# Shaping a minibinder against a PTS sugar transporter subunit IIA

The target is PTS sugar transporter subunit IIA from Lactobacillaceae.

Target sequence: MLKLLKKKEKVLPIVSPVSGTYIELKDISDNVFASGAMGEGFAVLPTSEEILSPVKGKVTSIFPTKHAISIKSDLGPEILVHLGVDTVELEGKPFEQLIQENTKVNIGQPIMKMDIEKVKEMGKSTEVIVVLPGMDLLVNDSLKELSAGDEIGTITVSEDE

Starting binder sequence: MKKLTWKEYKKEKKEIKEEVKEILKEYKGFSPKEQIKEVLSKINSNNILKRLIIKDLVKEFLK

Co-folded model of the target and the binder:
């Protein structure tokens, strides 16, 4: 009977991808995200246009419409950075890609630029949403107004026993 | 190295659309939150892009 020793999981920081107002998962203006069905997470109502990687890892996929980016964290699981709500419908128009797929990314490194004014003109909300399926998120107390790159908290992967 | 193209996105969405539709029939009368949870649980995908496609489909069906 062989019991594989699992690598002890580490705690890694997660930062705000933008400057703006912190939004708890339950208060996100998309019911699917707010329900937790896409995993733990948070959002930021942005006041800045450069979107930073909230984690150290590797950009694995950028949707053809550029409104969603997946990043494989250094812990292994992927996270999703979703730009605005229902913004797949904008066909990429407000987004400028700053990094290529399959590229290593440092925490706080720019990955996308979102034209906030354009998103609003096209009739969509601008919340920058971060979700972490398969991971636990520990959020710092009393988050409110954030600068891009400010620490939100820490992330871990659930261990099997 | 896999790249998610617009054609591949549409193909994946089309392939799972009928499954999502059938699951939602089983949960008629449940709250939207419960319906979403049940669809994601029954399809049981760890792929974050597939989960986002499922979310988009559920929103379309509940409109």
């Amino acid at each position: 009977m062989l019991k594989l020793l699992k690598k002890k999981e580490k705690v890694l920081p997660i930062v705000s991808p933008v400057s703006g107002t912190y939004i708890e998962l339950k208060d996100i203006s998309d019911n699917v995200f707010a329900s937790g069905a896409m995993g733990e997470g948070f959002a930021v109502l942005p006041t800045s246009e450069e979107i930073l990687s909230p984690v150290k890892g590797k950009v694995t996929s950028i949707f053809p419409t550029k409104h969603a980016i997946s990043i494989k964290s250094d812990l292994g699981p992927e996270i999703l950075v979703h730009l605005g709500v229902d913004t797949v419908e904008l066909e990429g128009k407000p987004f400028e890609q700053l990094i290529q797929e399959n590229t290593k990314v440092n925490i706080g490194q720019p990955i996308m630029k979102m034209d906030i004014e354009k998103v609003k003109e096209m009739g969509k909300s601008t919340e920058v949403i971060v979700v972490l399926p398969g991971m636990d998120l520990l959020v710092n107390d009393s988050l409110k107004e954030l600068s891009a790159g400010d620490e939100i908290g820490t992330i871990t992967v659930s261990e099997d026993e | 190295m896999k790249k998610l193209t617009w054609k591949e996105y549409k193909k994946e969405k089309k392939e799972i659309k009928e499954e999502v539709k059938e699951i939602l029939k089983e949960y008629k009368g449940f709250s939207p939150k419960e319906q979403i949870k049940e669809v994601l649980s029954k399809i049981n995908s760890n792929n974050i892009l597939k989960r986002l496609i499922i979310k988009d489909l559920v929103k379309e069906f509940l409109k």

All structures and binding changes described here are computational predictions, not experimental observations.

## Step 1: Leu49→Met and Arg51→Ile

Both swaps fall in the binder's third helix. Leu49 rests on target Ser61 and Phe63, while Arg51 lies against target Met38 and hydrogen-bonds to the backbone of Ala37.

The pair is predicted to be neutral, so the starting design remains the running best. Met49 additionally reaches target Ile69, and Ile51 keeps Met38 but cannot form the hydrogen bond. A gain and a loss may cancel, or neither may matter much.

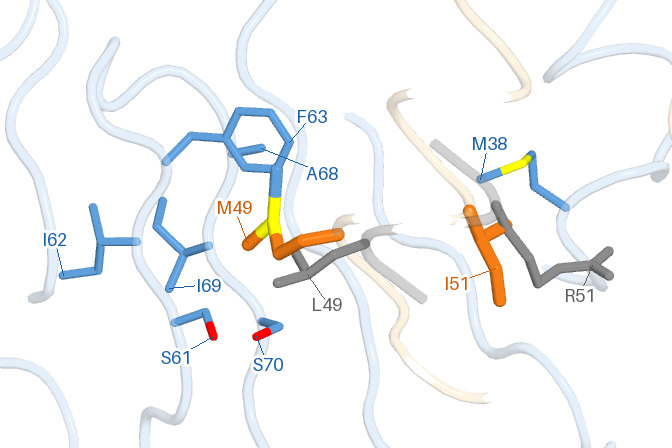
Leu49→Met and Arg51→Ile near target Met38, Ser61, Phe63 and Ile69, with old side chains in gray, new ones in orange and target residues in blue. Each close-up shows one of several predicted models, with close polar atoms joined by dashes; the text goes by what most predictions agree on, which may be fewer bonds.

## Step 2: Met1→Lys and Lys59→Phe

The binder's terminal Met1 only grazes target Asn102. Lys59, in helix 3, leans on target Val32 and forms salt bridges with Asp30 and Asp86.

This variant is predicted to weaken binding and is dropped. Its placement is too uncertain to assign contacts, but phenylalanine cannot pair with carboxylates, making the lost charge the likelier cause.

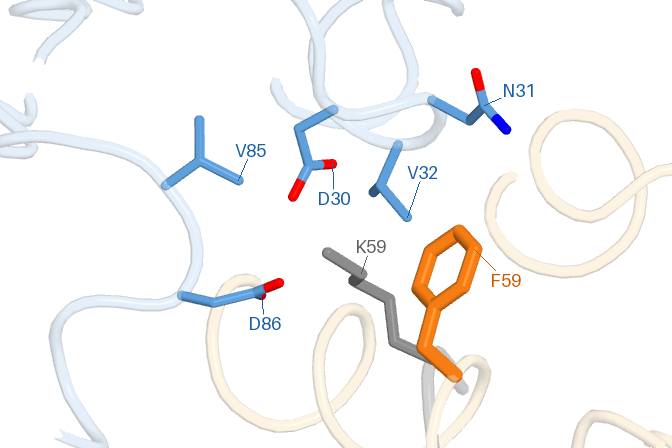
Lys59→Phe, laid onto the earlier design's pose, beside target Asp30, Val32 and Asp86.

## Step 3: Leu40→Phe and Leu49→Met

Leu40, in the binder's second helix, touches only target Ala37. Leu49 sits on the target strand residue Ser61 and nearby Phe63.

The modelled interaction gets much stronger, and both swaps enter the running best. Phe40 spans target Val32, Ala37 and Met38, while Met49 adds Ser70. Since Met49 brought no net gain alongside Ile51, the ring's broader cover of a nonpolar patch is an attractive explanation, though neither swap is tested alone.

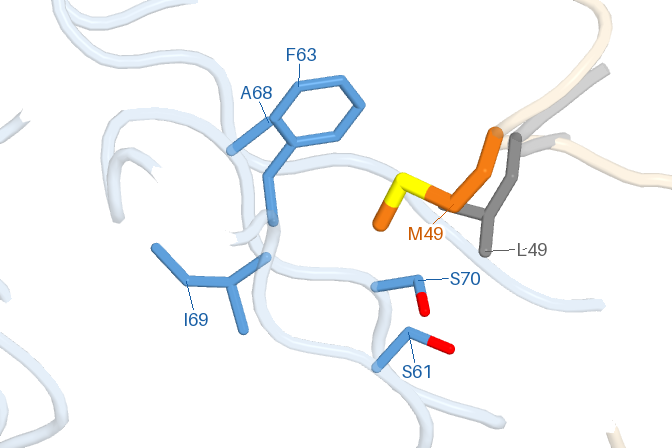
Leu49→Met among target Ser61, Phe63, Ala68, Ile69 and Ser70.

## Step 4: Ile48→Lys and Val58→Phe

In binder helix 3, Ile48 nestles against target Ile79, Leu80 and Pro133, whereas Val58 just brushes target Val32.

The swaps are predicted to be strongly deleterious and are discarded. No reliable binding arrangement emerges. Burying a lysine charge among nonpolar residues would be costly, although crowding by Phe58 could also contribute.

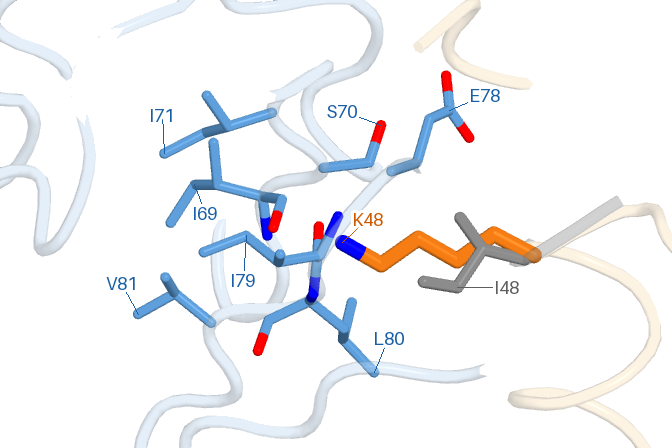
Ile48→Lys, superimposed on the earlier design's pose, near target Ser70, Glu78, Ile79 and Leu80.

## Step 5: Trp6→Met and Pro32→Glu

Trp6, in binder helix 1, now lies on target Thr65 and Val88. Pro32, in helix 2, has no lasting contact with the target.

The modelled interface improves, and the running best takes both swaps. Met6 settles on target Pro64, and Glu32 hydrogen-bonds to target Asn31. The new polar contact may drive the gain, or the flexible methionine may fit more easily than the indole.

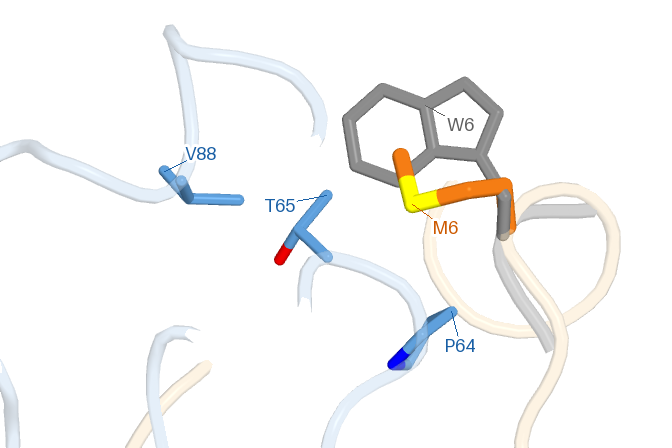
Trp6→Met beside target Pro64, Thr65 and Val88.

## Step 6: Leu4→Ala and Ile48→Val

Leu4, in the binder's opening loop, covers target Phe63 and Pro64. Ile48 contacts target Glu78, Ile79, Leu80 and Pro133.

The variant scores below the running best and is set aside. Ala4 loses its hold, Val48 trades the isoleucine's partners for target Ser70, and binder Met49 leaves Ser61 and Ser70. Both smaller side chains probably bury too little surface.

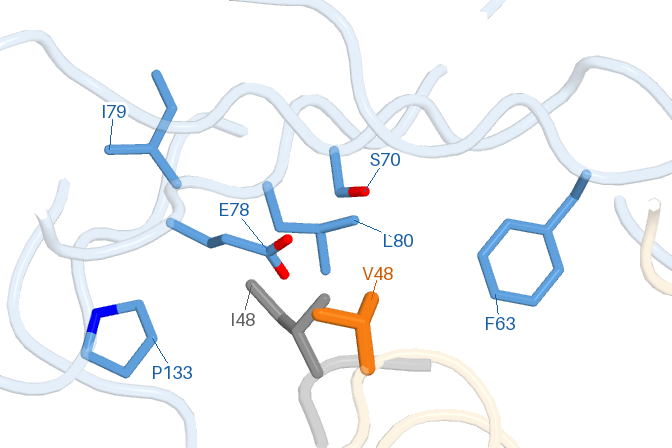
Ile48→Val with target Ser70, Glu78, Ile79, Leu80 and Pro133.

## Step 7: Ile36→Leu and Met49→Gly

Ile36, in binder helix 2, meets a target helix at Asn31, Val32 and Ser35. Met49 lies across target Ser61, Phe63 and Ser70.

The modelled interface deteriorates sharply, so neither swap is kept. Leu36 retains only Val32, Gly49 scarcely reaches Phe63, and binder Phe40 slips off Val32. Glycine is the stronger suspect, because it both removes a packing side chain and tends to destabilize helices.

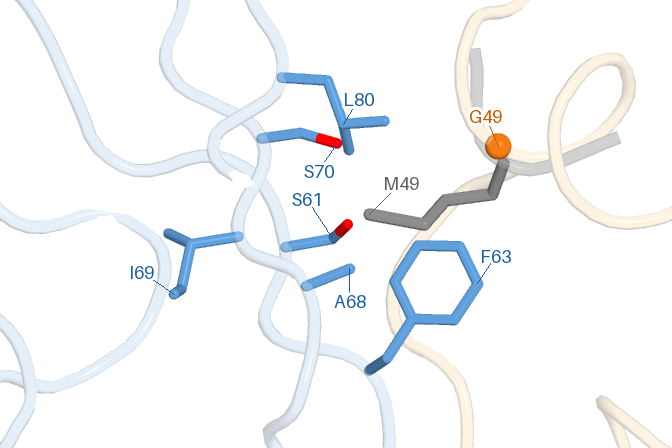
Met49→Gly facing target Ser61, Phe63, Ser70 and Leu80.

## Step 8: Ile36→Val and Asp56→Glu

Binder Ile36 again starts on target Asn31, Val32 and Ser35. Asp56, in helix 3, makes only glancing contact with target Val88.

Predicted binding is essentially unchanged, and the running best stands. Val36 holds Val32 alone, while Glu56 skims target Phe63, His67 and Val88. The contacts with Asn31 and Ser35 thus seem dispensable when a branched hydrophobic residue still covers Val32.

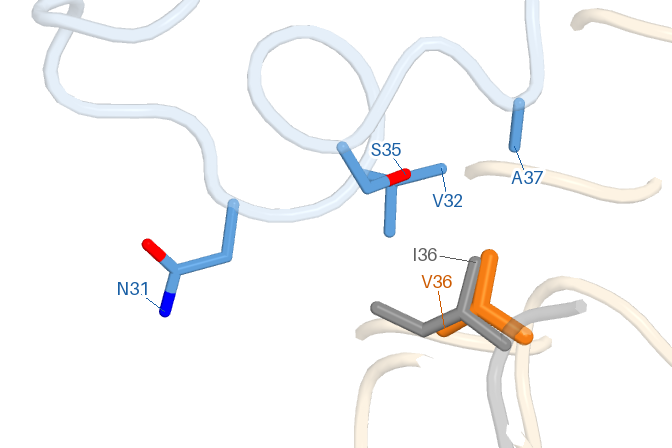
Ile36→Val next to target Asn31, Val32, Ser35 and Ala37.

## Step 9: Arg51→Met and Lys55→Ser

Binder Arg51 touches target Met38 and hydrogen-bonds to the Ala37 backbone. One helical turn away, Lys55 forms a salt bridge with target Asp30 and lies along Val32 and Phe33.

Together the swaps are predicted to strengthen binding, and both join the running best. Met51 bridges target Met38 and Pro133, while Ser55 keeps only Val32. Two polar interactions disappear, suggesting that they did not repay the cost of stripping water from charged groups beside this nonpolar surface.

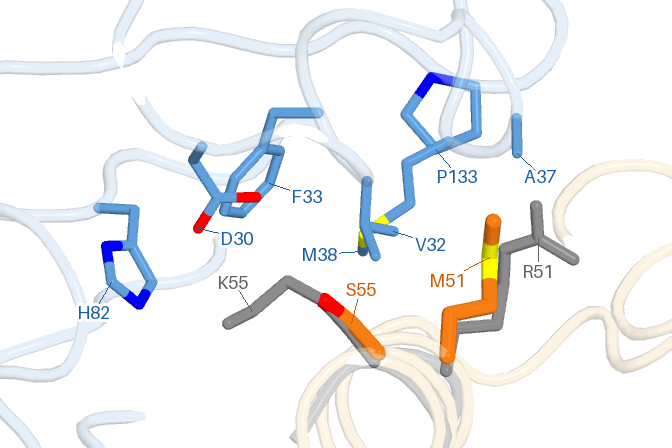
Arg51→Met and Lys55→Ser near target Asp30, Val32, Phe33, Met38 and Pro133.

## Step 10: Thr5→Ile and Ile36→Ala

Thr5, in the binder's opening loop, sits at the fringe of target Pro64. Ile36 covers target Asn31, Val32 and Ser35.

The modelled interaction gets weaker, and the variant is dropped. Ile5 stays peripheral. Ala36 touches only Val32, although binder Lys33 picks up target Asn31 and Ala34. Valine had the same single partner in step 8, so the likely difference is how little of it a methyl group covers.

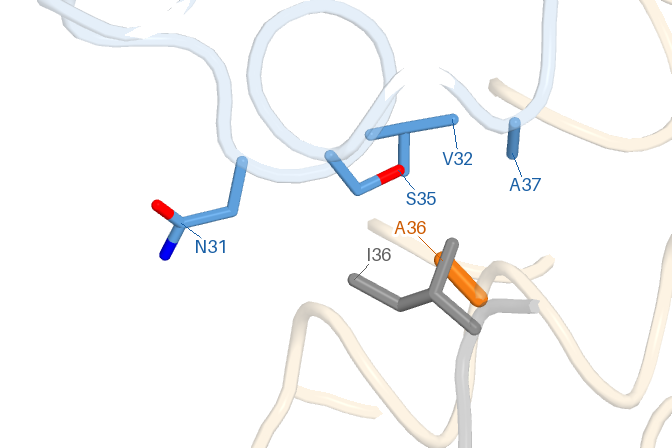
Ile36→Ala opposite target Asn31, Val32, Ser35 and Ala37.

## Step 11: Leu4→Phe and Lys7→Glu

Binder Leu4 rests on target Phe63 and Pro64, while Lys7, in helix 1, has no consistent target partner.

This variant scores level with the running best and is not adopted. Phe4 keeps both contacts, and Glu7 stays out of the interface. Extra bulk at position 4 apparently finds nothing more to bury.

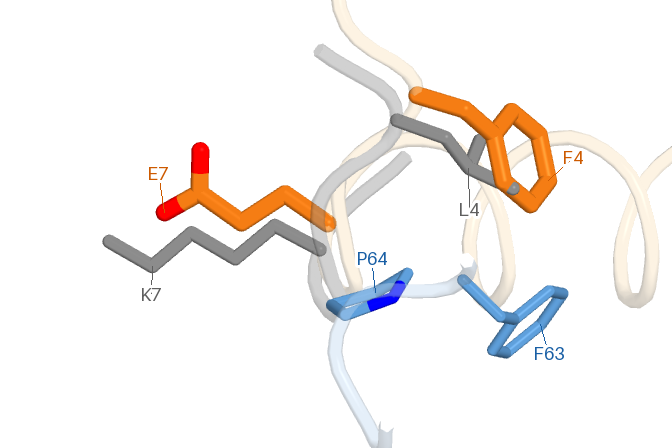
Leu4→Phe and Lys7→Glu, shown with target Phe63 and Pro64.

## Step 12: Phe40→Leu and Met51→Arg

These swaps restore two starting residues. Binder Phe40 currently covers target Val32, Ala37 and Met38, and Met51 touches target Met38 and Pro133.

The double reversion is predicted to be deleterious and is not kept. Leu40 misses Val32, and Arg51 regains its hydrogen bond to Ala37 but gives up Pro133. Nonpolar coverage around Met38 appears to be worth more than that bond, though the two swaps' shares remain unresolved.

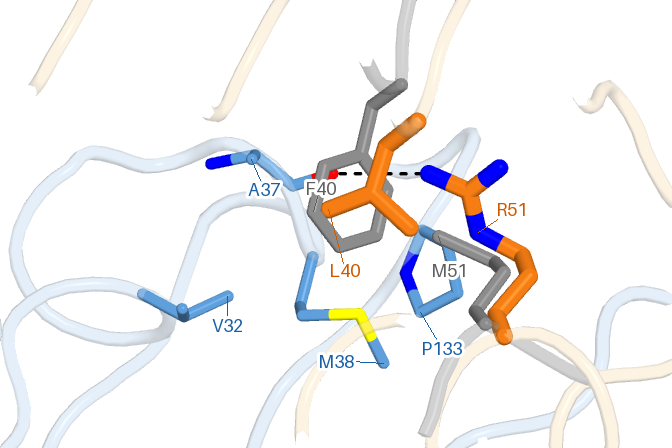
Phe40→Leu and Met51→Arg around target Val32, Ala37, Met38 and Pro133.

## Step 13: Tyr9→Lys and Ile36→Ala

Tyr9, in binder helix 1, leans on target Phe63. Ile36 lies on target Asn31, Val32 and Ser35.

The variant scores far below the running best and is discarded. Ala36 again keeps only Val32. Lys9 finds no stable partner, and binder Leu4 and Met6 also lose their target contacts. Step 10 included the same alanine with a smaller penalty, which suggests that Tyr9 anchors the binder's whole N-terminal region.

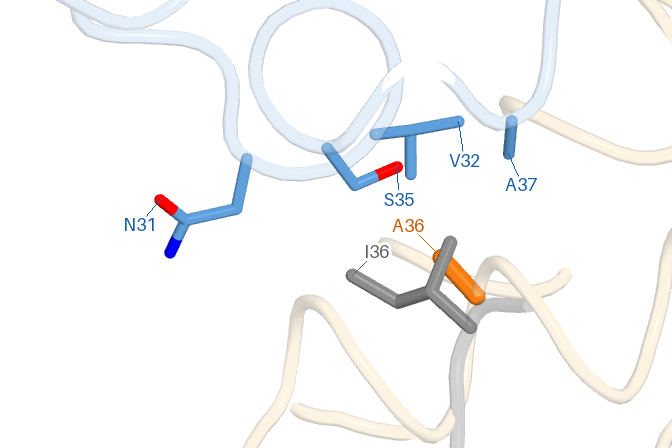
Ile36→Ala alongside target Asn31, Val32, Ser35 and Ala37.

## Step 14: Lys37→His and Asp56→Ile

Lys37, in binder helix 2, lightly contacts target Ser35 and Ala37. Asp56 hardly reaches target Val88.

The pair is predicted to be beneficial and is carried into the running best. His37 fits against Ser35 and Ala37 and hydrogen-bonds to the Ser35 backbone. Ile56 packs against Val88, a more natural match than aspartate or glutamate. Binder Tyr9, Met49 and Ile53 also gain target Val88, Leu80 and Phe63, respectively, suggesting a snugger fit overall.

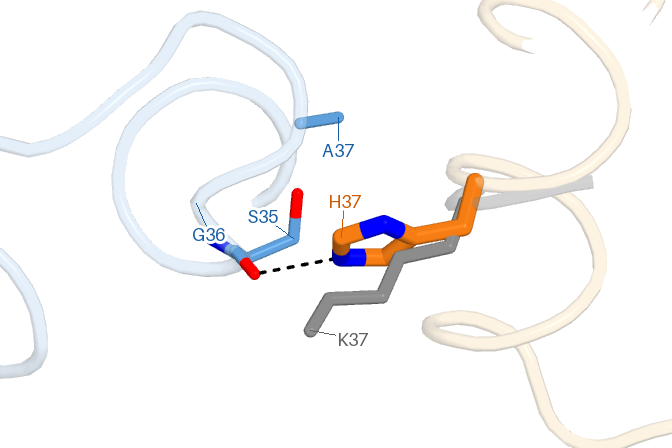
Lys37→His beside target Ser35, Gly36 and Ala37.

## Step 15: Leu4→Tyr and Ile53→Thr

Binder Leu4 touches target Phe63 and Pro64, and Ile53, in helix 3, also contacts Phe63.

The predicted effect is neutral, leaving the running best in place. Tyr4 retains only Phe63, Thr53 barely meets it, and binder Met49 loses target Ile69 and Leu80. The contacts do not explain why these losses cost so little.

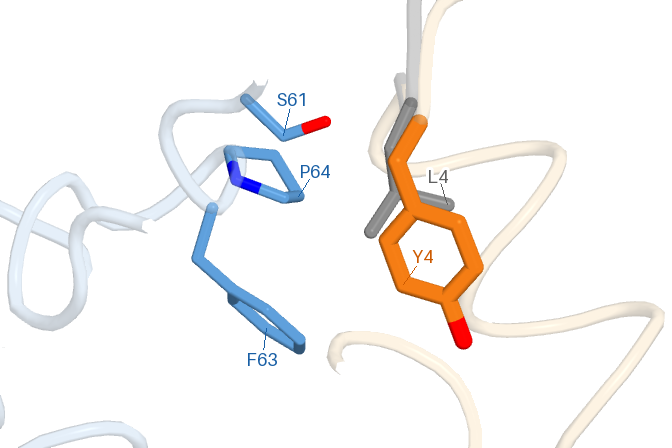
Leu4→Tyr near target Ser61, Phe63 and Pro64.

## Step 16: Lys25→Glu and Ile53→Thr

Lys25, in binder helix 1, lies outside the interface, while Ile53 borders target Phe63.

The modelled interaction is about as strong as before, and neither swap is retained. Glu25 stays clear of the target, and Thr53 again only brushes Phe63. Position 53 probably contributes little, perhaps because other binder residues already surround that ring.

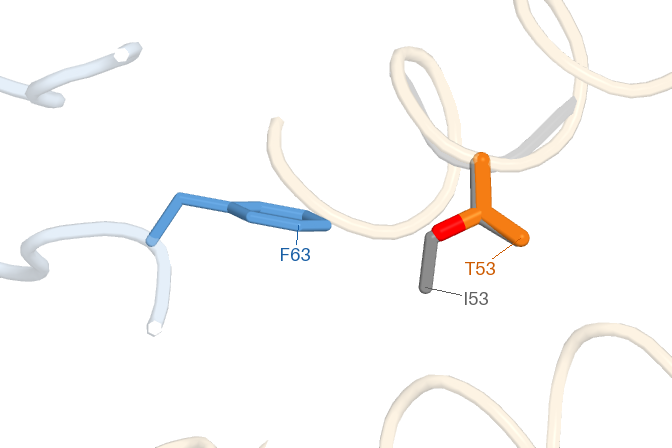
Ile53→Thr next to target Phe63.

## Step 17: Leu52→Gln and Ser55→Ala

In binder helix 3, Leu52 sits against target Phe63 and His82, and Ser55 against target Val32.

The swaps are predicted to be neutral, so the running best is unchanged. Gln52 keeps Phe63 and hydrogen-bonds to target His67 and His82, which may offset the cost of burying its amide. Ala55 still touches Val32, suggesting that the serine hydroxyl is unnecessary.

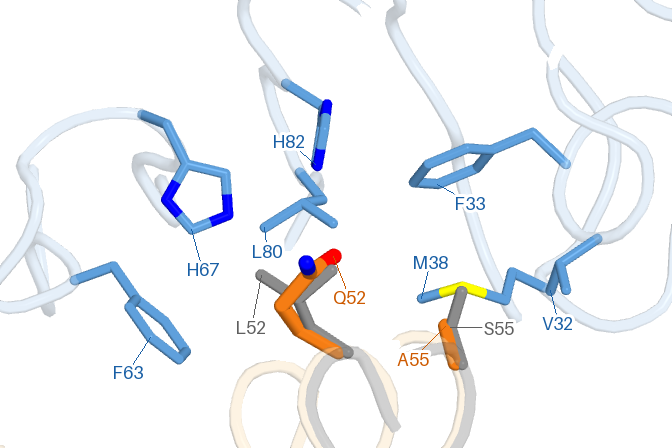
Leu52→Gln and Ser55→Ala with target Val32, Phe63, His67 and His82.

## Step 18: Leu4→Val and Ile36→Gly

Binder Leu4 lies over target Phe63 and Pro64, and Ile36 over target Asn31, Val32 and Ser35.

The variant is predicted to weaken binding greatly and is dropped. Val4 preserves both contacts, but Gly36 has none. Binder His37 also stops packing against target Ser35, and Leu52 leaves His82. The glycine is the probable cause, since it vacates the site over Val32 and may loosen helix 2.

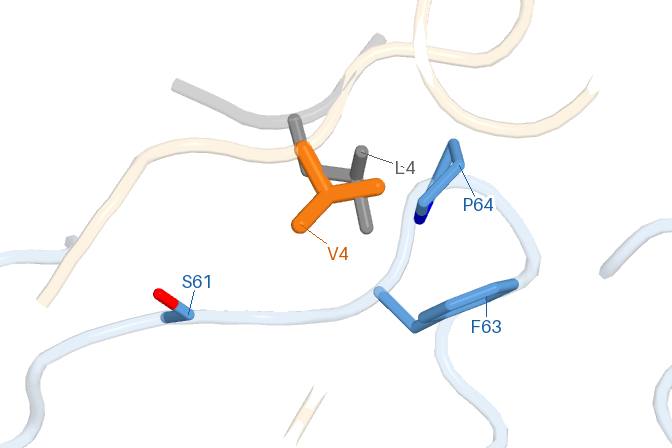
Leu4→Val beside target Ser61, Phe63 and Pro64.

## The resulting design

The overall best is the design from step 14, which scores far above the start and has a confidently predicted interface. It carries Trp6→Met, Pro32→Glu, Lys37→His, Leu40→Phe, Leu49→Met, Arg51→Met, Lys55→Ser and Asp56→Ile.

Final binder sequence: MKKLTMKEYKKEKKEIKEEVKEILKEYKGFSEKEQIHEVFSKINSNNIMKMLIISILVKEFLK

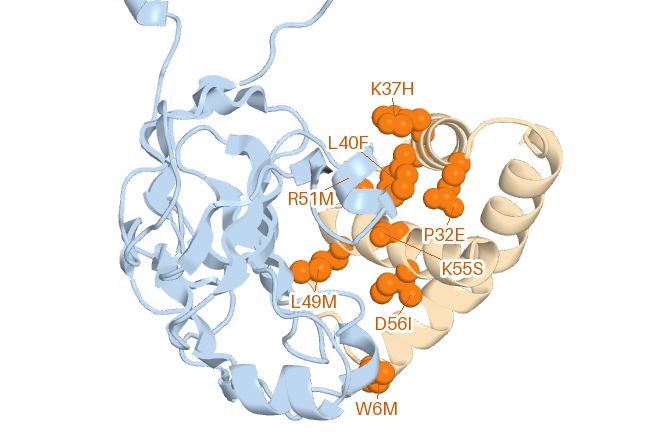
The whole final complex, with the target in pale blue, the binder in pale orange and side chains that differ from the start as orange spheres.

## What this target wants from a binder

The predictions favor broad nonpolar coverage, although every swap was tested in a pair and individual roles are inferred. Around target Val32, Ala37, Met38 and Pro133, they favor isoleucine or valine at binder position 36, phenylalanine at 40, methionine at 51 and a small, uncharged residue at 55.

Around target Phe63 and Leu80, the favored core is binder Tyr9, Ile48 and Met49, with Ile56 reaching target Val88. Binder position 4 accepts leucine or an aromatic ring, 53 tolerates threonine, and 52 takes leucine or a glutamine that hydrogen-bonds to the target's histidines.

Polar contacts are favored at the rim: binder Glu32 to target Asn31, binder His37 to the target Ser35 backbone, and binder Lys59 to target Asp30 and Asp86. The predictions argue against lysine at binder positions 9 and 48, glycine at 36 or 49, shrinking Ile36 to alanine or Ile48 to valine, and removing the positive charge at 59.